Designing a nanobody against a bacterial uracil-DNA glycosylase

The surface this nanobody covers on bacterial uracil-DNA glycosylase is made mostly of loops, with a few residues from strands, and it mixes aromatic, aliphatic and charged side chains. Every structure and outcome here is a computed prediction, and none comes from an assay.

The target sequence: MAMLINLTAVKYCAFCKYWWDPACQYIKPNINTQWYIEPSGRCRCIKRGTDTLANQTCQNYICKIEL

The starting nanobody: QVQLVESGGGLVQAGGSLRLSCAASGFTDSRLYAHWYRQAPGKEREWVAAIDIKDGDTHYADSVKGRFTISRDNAKNTVYLQMNSLKPEDTAVYYCNVNAFSARYGGNSYWGQGTQVTVSA

This is the structural model for those sequences.
């Protein structure tokens, strides 16, 4: 179930450079800073060393998309 | 148009070193994350190393930590993989991958053709 999110308003793991989704299967662009995420996506965060959901947040967040 | 060209593969004895290069061209208005992957005959492709092209941040698979170094030269649009202390189990085709992220164009993934690395006992 994809959600439409303004990526400037959140610090979700799905947009984090440390969240290991190399195939980009859980995010998809819409318009400008609006992106879809699949909130049920689960991947390894290579900074934390554990898996997280796409819509979890963390202190090490760095957005992988250039604004 | 985007192009990735790997080079530097070859035959080397165990304990030796090789440096792979991935020359990139055609990228615009995107944040780039480069990776090396490898695939040995009969095995799944496996991730080896990653670098954030903008800030130089690097990450490695456990099997190569301490032996391999990923780096970049942004003036030459080239990503490198320095492979030291090579073992026969490092034998594989090595692939360069670049993931490009743009708020305008979204996420795109690009792959090179691969370069063969063979490590003899």
């Amino acid at each position: 179930m994809a959600m439409l999110i303004n990526l400037t308003a959140v610090k979700y793991c799905a947009f984090c450079k440390y969240w290991w989704d190399p195939a980009c299967q859980y995010i998809k662009p819409n318009i400008n800073t609006q992106w879809y995420i699949e909130p049920s996506g689960r991947c390894r965060c290579i900074k934390r060393g554990t898996d997280t959901l796409a819509n979890q947040t963390c202190q090490n967040y760095i957005c992988k998309i250039e604004l | 148009q985007v192009q990735l060209v790997e080079s530097g593969g070859g035959l080397v004895q165990a304990g030796g070193s090789l440096r792979l290069s991935c020359a990139a061209s055609g990228f615009t208005d995107s944040r780039l994350y480069a990776h090396w992957y490898r695939q040995a005959p009969g095995k799944e492709r496996e991730w080896v190393a990653a670098i954030d092209i903008k800030d130089g941040d690097t990450h490695y698979a456990d099997s190569v930590k301490g032996r391999f170094t990923i780096s970049r030269d942004n003036a030459k649009n080239t990503v490198y993989l320095q492979m030291n202390s090579l073992k026969p189990e490092d034998t594989a085709v090595y692939y360069c991958n670049v993931n490009a992220f743009s708020a305008r164009y979204g996420g795109n993934s690009y792959w090179g053709q691969g370069t063969q690395v063979t490590v003899s006992a």

Residues are numbered sequentially along each chain, without an antibody numbering scheme. Each mutant is built on the incumbent, the best design so far, and compared with it. The first incumbent is the starting nanobody, which cannot be placed reliably on the target, so its contacts are unknown.

1. What does D55N do to the binder's CDR2? The swap removes a negative charge while keeping nearly the same shape. It is predicted to be damaging and is dropped. The mutant has no reliable placement either, so a role for the charge is only a guess.

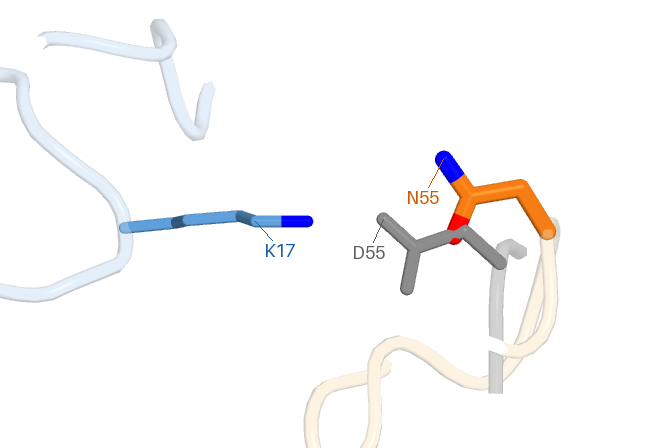
D55N near target K17, with the old side chain gray, the new one orange and target residues blue. Only one of the repeated predictions is pictured each time, with dashes for its possible hydrogen bonds; some don't hold up in repeat predictions, and the text doesn't count them.

2. How does D55Y+S102G fare, with a ring replacing the CDR2 acid and a flexible glycine in CDR3? This mutant is a poorer predicted binder. Its position on the target stays uncertain, and the effects of the two swaps cannot be separated.

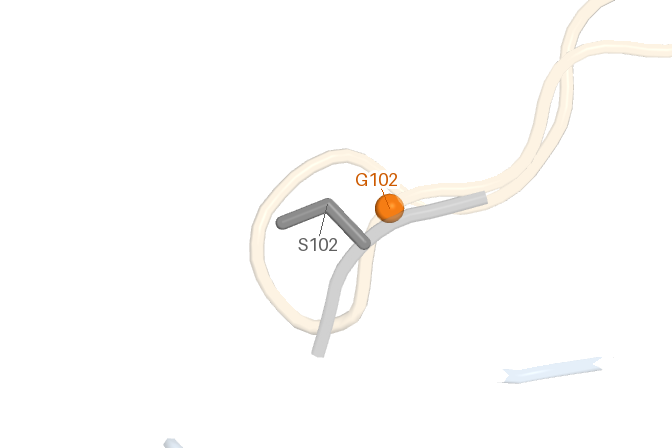
S102G, with no target residue near enough to draw.

3. What happens when D52N turns another CDR2 acid into an amide? The swap is predicted to be damaging. There are no dependable contacts to explain it, though such a small change in shape points to the lost charge.

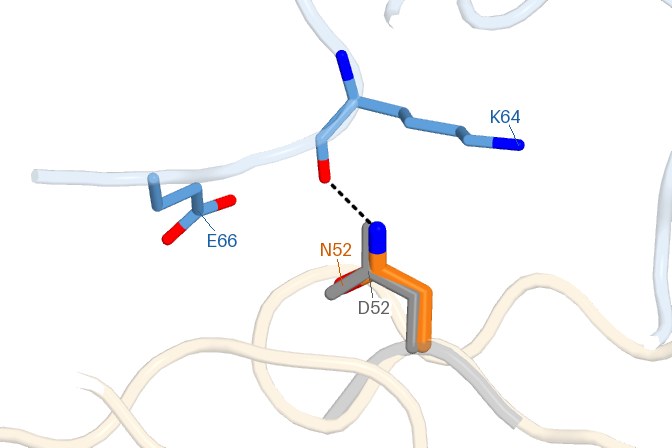
D52N with target K64 and E66, the old binder laid onto the new pose.

4. Does a branched, hydrophobic side chain suit the binder's position 55, as in D55I? The result is a poorer predicted binder, again without a settled pose. Amide and hydrocarbon both fare worse than aspartate, which suggests that the acid matters.

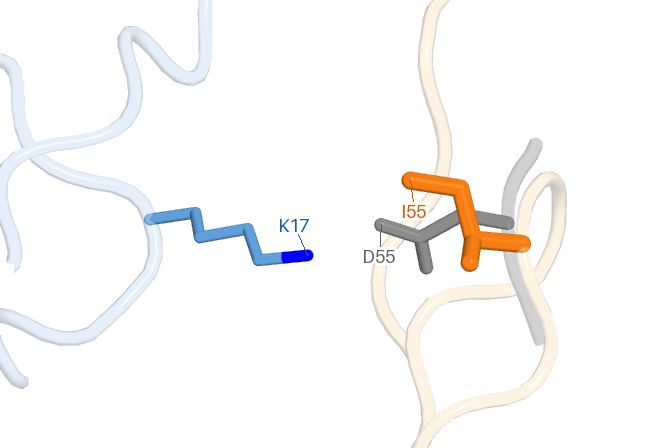
D55I beside target K17.

5. What comes of N99Y, which trades a small CDR3 amide for an aromatic ring? It is predicted to be tolerated, and the incumbent stays. Y99 rests against target D21 and P22. Rings often stack well on proline, but this contact brings no clear gain.

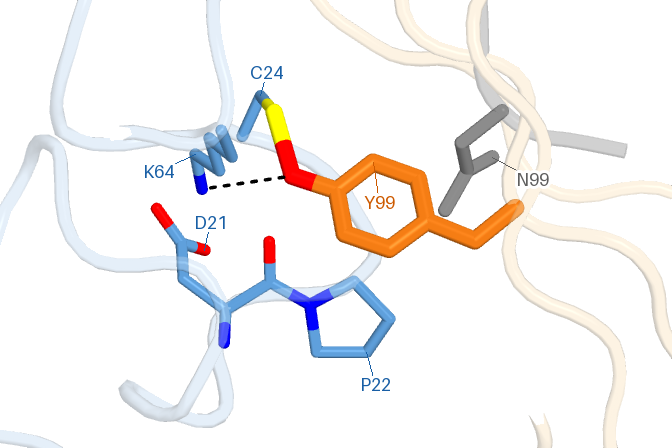
N99Y among target D21, P22, C24 and K64.

6. Is there room for Y33W+S102M, which enlarges a CDR1 ring and lengthens a CDR3 side chain? The pair is predicted to be damaging. Neither new residue can be located with confidence, so the cause remains open.

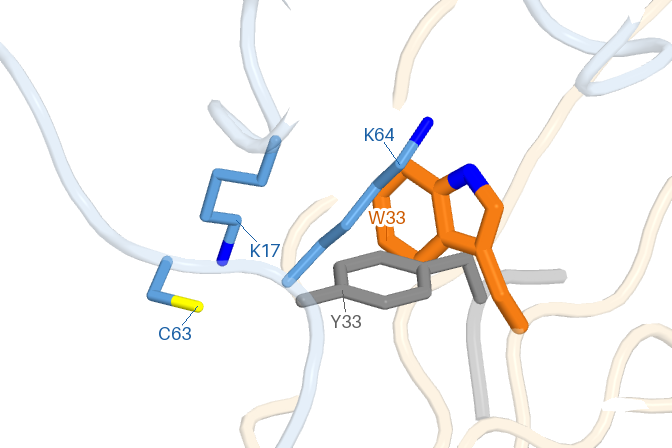
Y33W near target K17, C63 and K64.

7. Can a small hydroxyl stand in for the CDR2 acid in D52S? The mutant is a poorer predicted binder, with no trustworthy pose. Like asparagine, serine can form hydrogen bonds but lacks charge, so the carboxylate may be what counts.

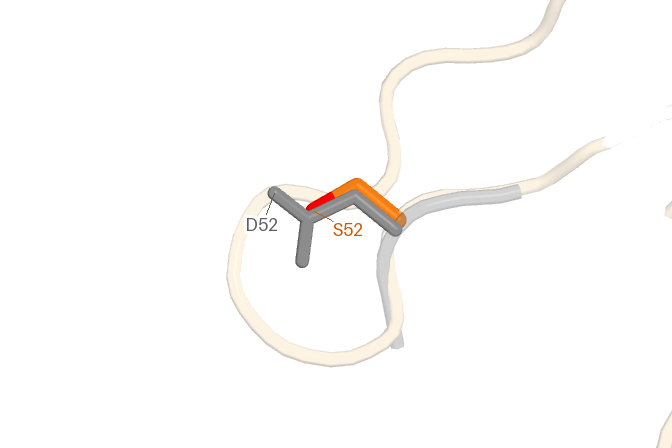
D52S, the old binder laid onto the new pose, with no target residue in drawing range.

8. What follows when A103G removes a methyl group from CDR3? The swap is predicted to be tolerated and is not kept. The backbone of G103 hydrogen-bonds to that of target E66. Such a bond needs no side chain, which may be why the methyl is dispensable.

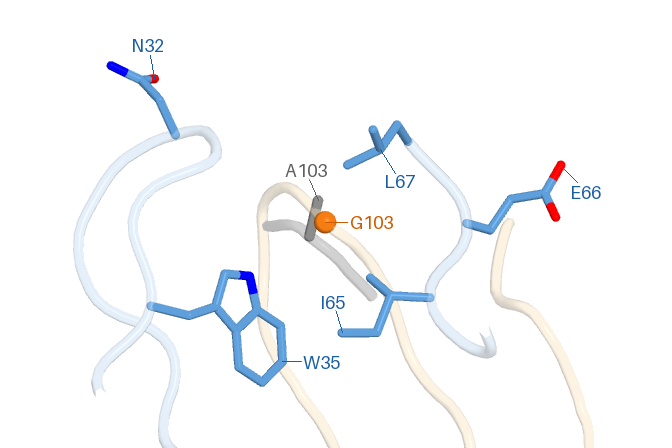
A103G with target N32, W35, I65, E66 and L67.

9. How does CDR1 respond to R31N, which replaces a long, positive side chain with a short, neutral one? Predicted binding is about the same, so the incumbent holds. N31 lies against target E66, and the arginine's charge appears unnecessary at this stage.

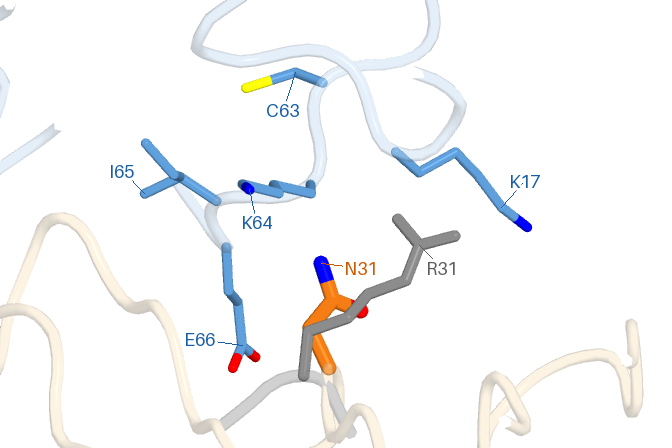
R31N near target K17, K64 and E66.

10. And what of R31L, a hydrophobic swap at the same place? It is predicted to be damaging, and the model finds no firm placement. Since asparagine is tolerated, this position may prefer a polar side chain.

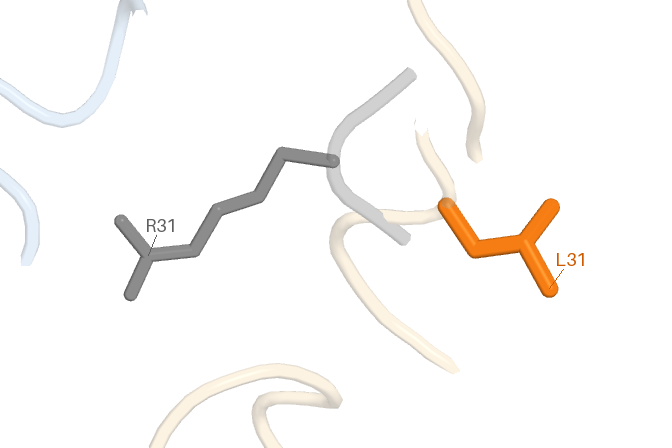
R31L, the old binder laid onto the new pose, with no target residue close enough to show.

11. What is the effect of F101R+Y105W, which exchanges one CDR3 ring for a positive charge and enlarges another? The mutant is a poorer predicted binder. Its pose is unresolved, and either swap could be responsible.

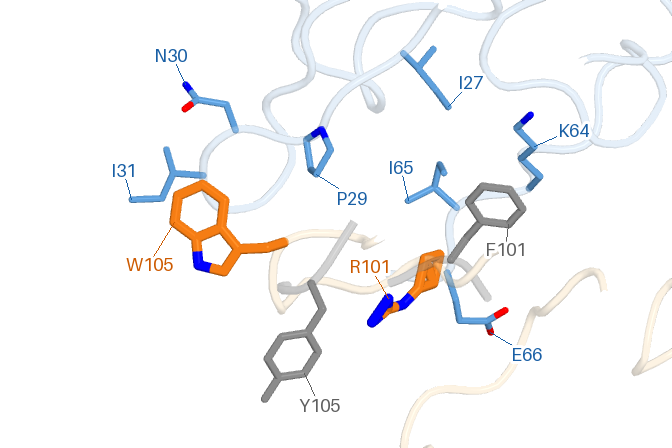
F101R+Y105W with target residues including I27, P29, I65 and E66.

12. Where does R31K+Y33S lead, keeping one CDR1 charge while removing a nearby ring? The combination is predicted to be damaging and yields no dependable contacts. Both mutants that alter Y33 fare worse, but each carries a second swap, so the tyrosine's importance is unproven.

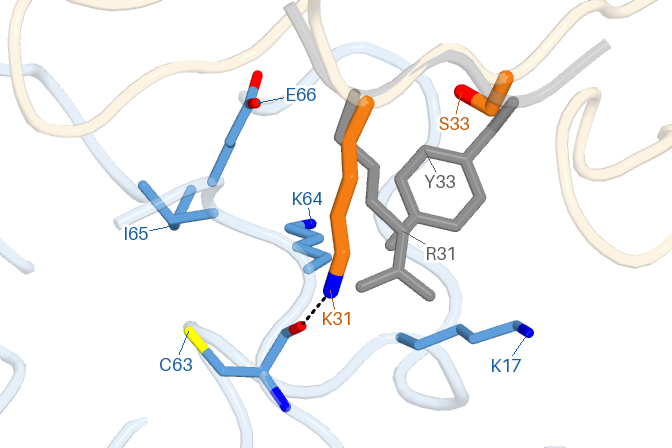
R31K+Y33S near target K17, K64 and E66.

13. What about D57M+N108Y, which puts larger, less polar side chains into CDR2 and CDR3? This is a better predicted binder and becomes the incumbent, now with a defined pose. M57 packs against target Y18, while Y108 makes no lasting contact with the target. Flexible, nonpolar methionine plausibly suits the ring better than aspartate does, but neither swap is tested alone.

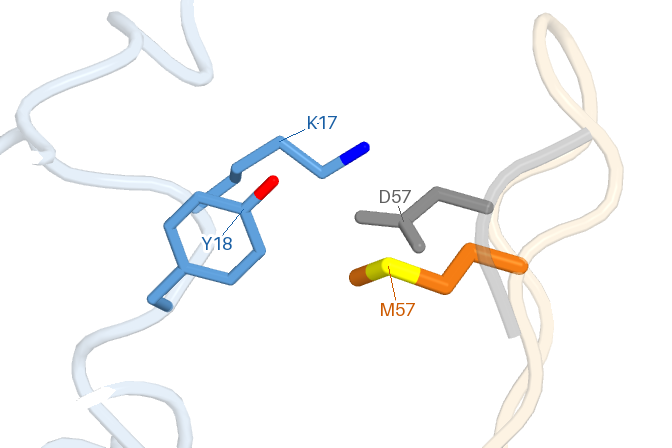
D57M beside target K17 and Y18.

14. In the new incumbent, G107 of CDR3 only grazes target P29 and W35. What does G107D do there? It is predicted to be damaging and is discarded. The pose becomes uncertain again, perhaps because a carboxylate must shed water beside these largely nonpolar rings and gains no charged partner.

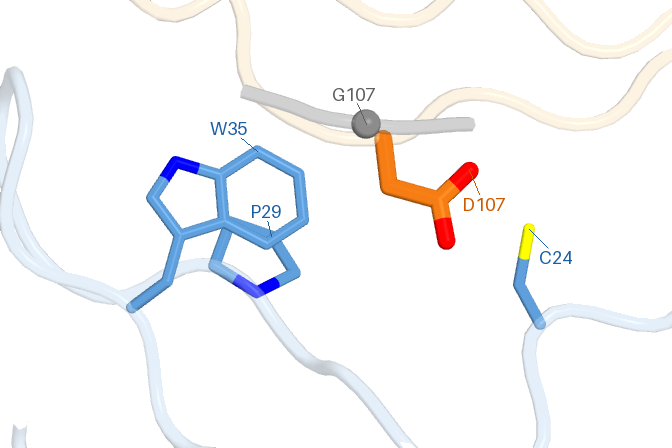
G107D facing target C24, P29 and W35.

15. How does G107L fare, starting from the same glycine and its faint contact with target P29 and W35? The swap is predicted to be strongly advantageous, and this mutant takes over as incumbent. L107 packs against target C24, P29 and W35, while the binder's F101 leaves W35 for target I27. Leucine probably fills a hydrophobic space that glycine leaves empty. The contrast with aspartate, which is of similar size, suggests that nonpolar character is the key.

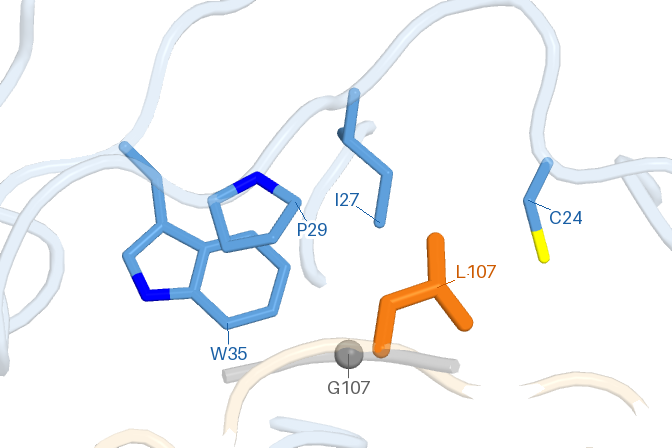
G107L among target C24, I27, P29 and W35.

16. The binder's R31 lies against target E66 and close to the like charge of target K17, while its D55 forms a salt bridge with that lysine. What does R31D+D55Y make of this arrangement? The mutant is a far poorer predicted binder and is set aside. No reliable pose remains. Tyrosine cannot keep the salt bridge, which fits the earlier losses at position 55, and D31 could repel E66. Either or both may contribute.

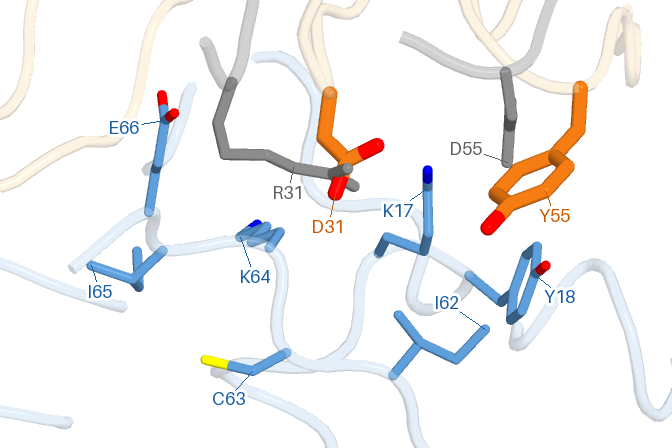
R31D+D55Y with target residues including K17, Y18, K64 and E66.

17. In CDR3, S102 brushes target W35, I65 and E66, and L107 sits against target C24, P29 and W35. What happens with S102R+L107Y? The pair is predicted to be severely damaging, leaving the incumbent in place. R102 makes only the same glancing contacts, and Y107 keeps just C24. Elsewhere, the binder's R31 loses target E66, and its D29 comes near that like-charged residue. Tyrosine may fit poorly where leucine sat, although the arginine could share the blame.

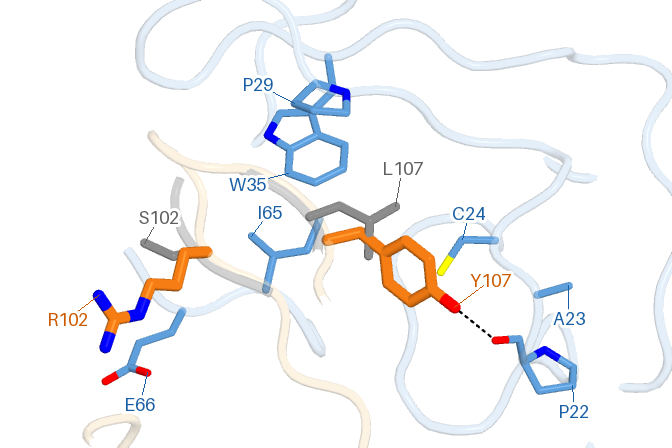
S102R+L107Y with target residues including C24, P29, W35, I65 and E66.

18. S109 of CDR3 has no consistent contact with the target. What does the long, charged side chain of S109R change? The swap is predicted to be advantageous and is kept. R109 packs against target A23 and C24, and the binder's L107 now also touches target I27. No salt bridge appears, so the gain probably comes from arginine's reach and the extra packing.

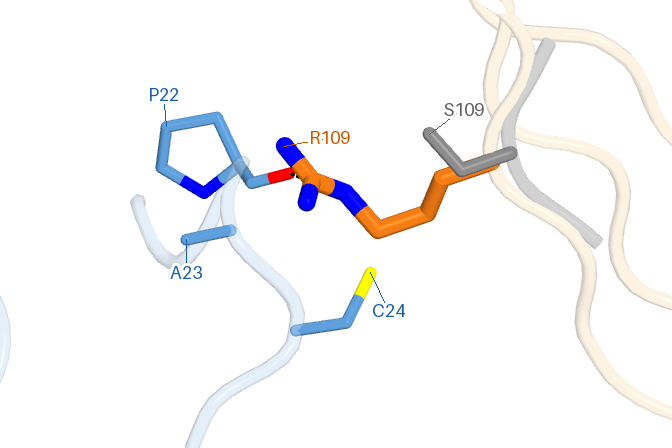
S109R beside target P22, A23 and C24.

The best design overall carries D57M+N108Y+G107L+S109R. It is a far better predicted binder than the start, and its interface is modelled with confidence.

Its sequence: QVQLVESGGGLVQAGGSLRLSCAASGFTDSRLYAHWYRQAPGKEREWVAAIDIKDGMTHYADSVKGRFTISRDNAKNTVYLQMNSLKPEDTAVYYCNVNAFSARYGLYRYWGQGTQVTVSA

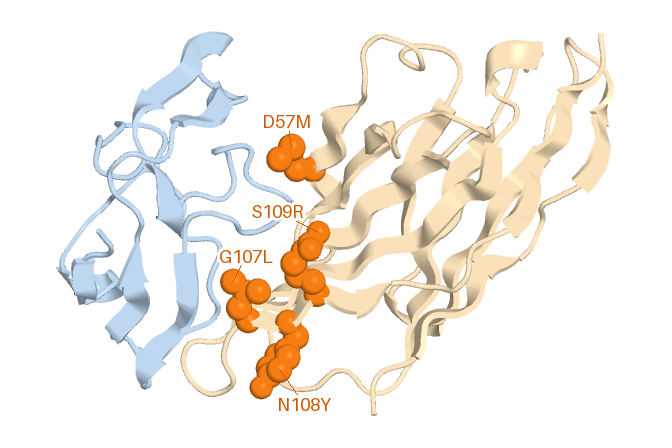
The final complex, with the target pale blue, the binder pale orange and the side chains that differ from the start as orange spheres.

What does this target want from a binder? The predictions favor, above all, nonpolar cover for target C24, I27, P29 and W35. The binder's L107 supplies it, and F101 adds a ring against C24, I27, K64 and I65. At the edge, a long side chain at binder position 109 reaches target A23 and C24. CDR3 also forms hydrogen bonds to the target's backbone, from N99 to P22 and from the backbones of F101 and A103 to E66.

The predictions also favor acids at binder positions 52 and 55, which both form salt bridges with target K17. Every mutant replacing either is a poorer predicted binder, though most were compared before a pose was established. Nearby, the binder's M57 offers nonpolar packing to target Y18 and I46, and its Y33 lies against target K17 and K64. Target W20 is enclosed by the binder's H35, W47, A50 and H59, which no mutant tests.

The predictions argue against an acid at binder position 107, leucine at 31, and any loss of charge at 52 or 55. Tyrosine at 107 and replacements of Y33 or F101 also call for caution, though those appear only in paired swaps.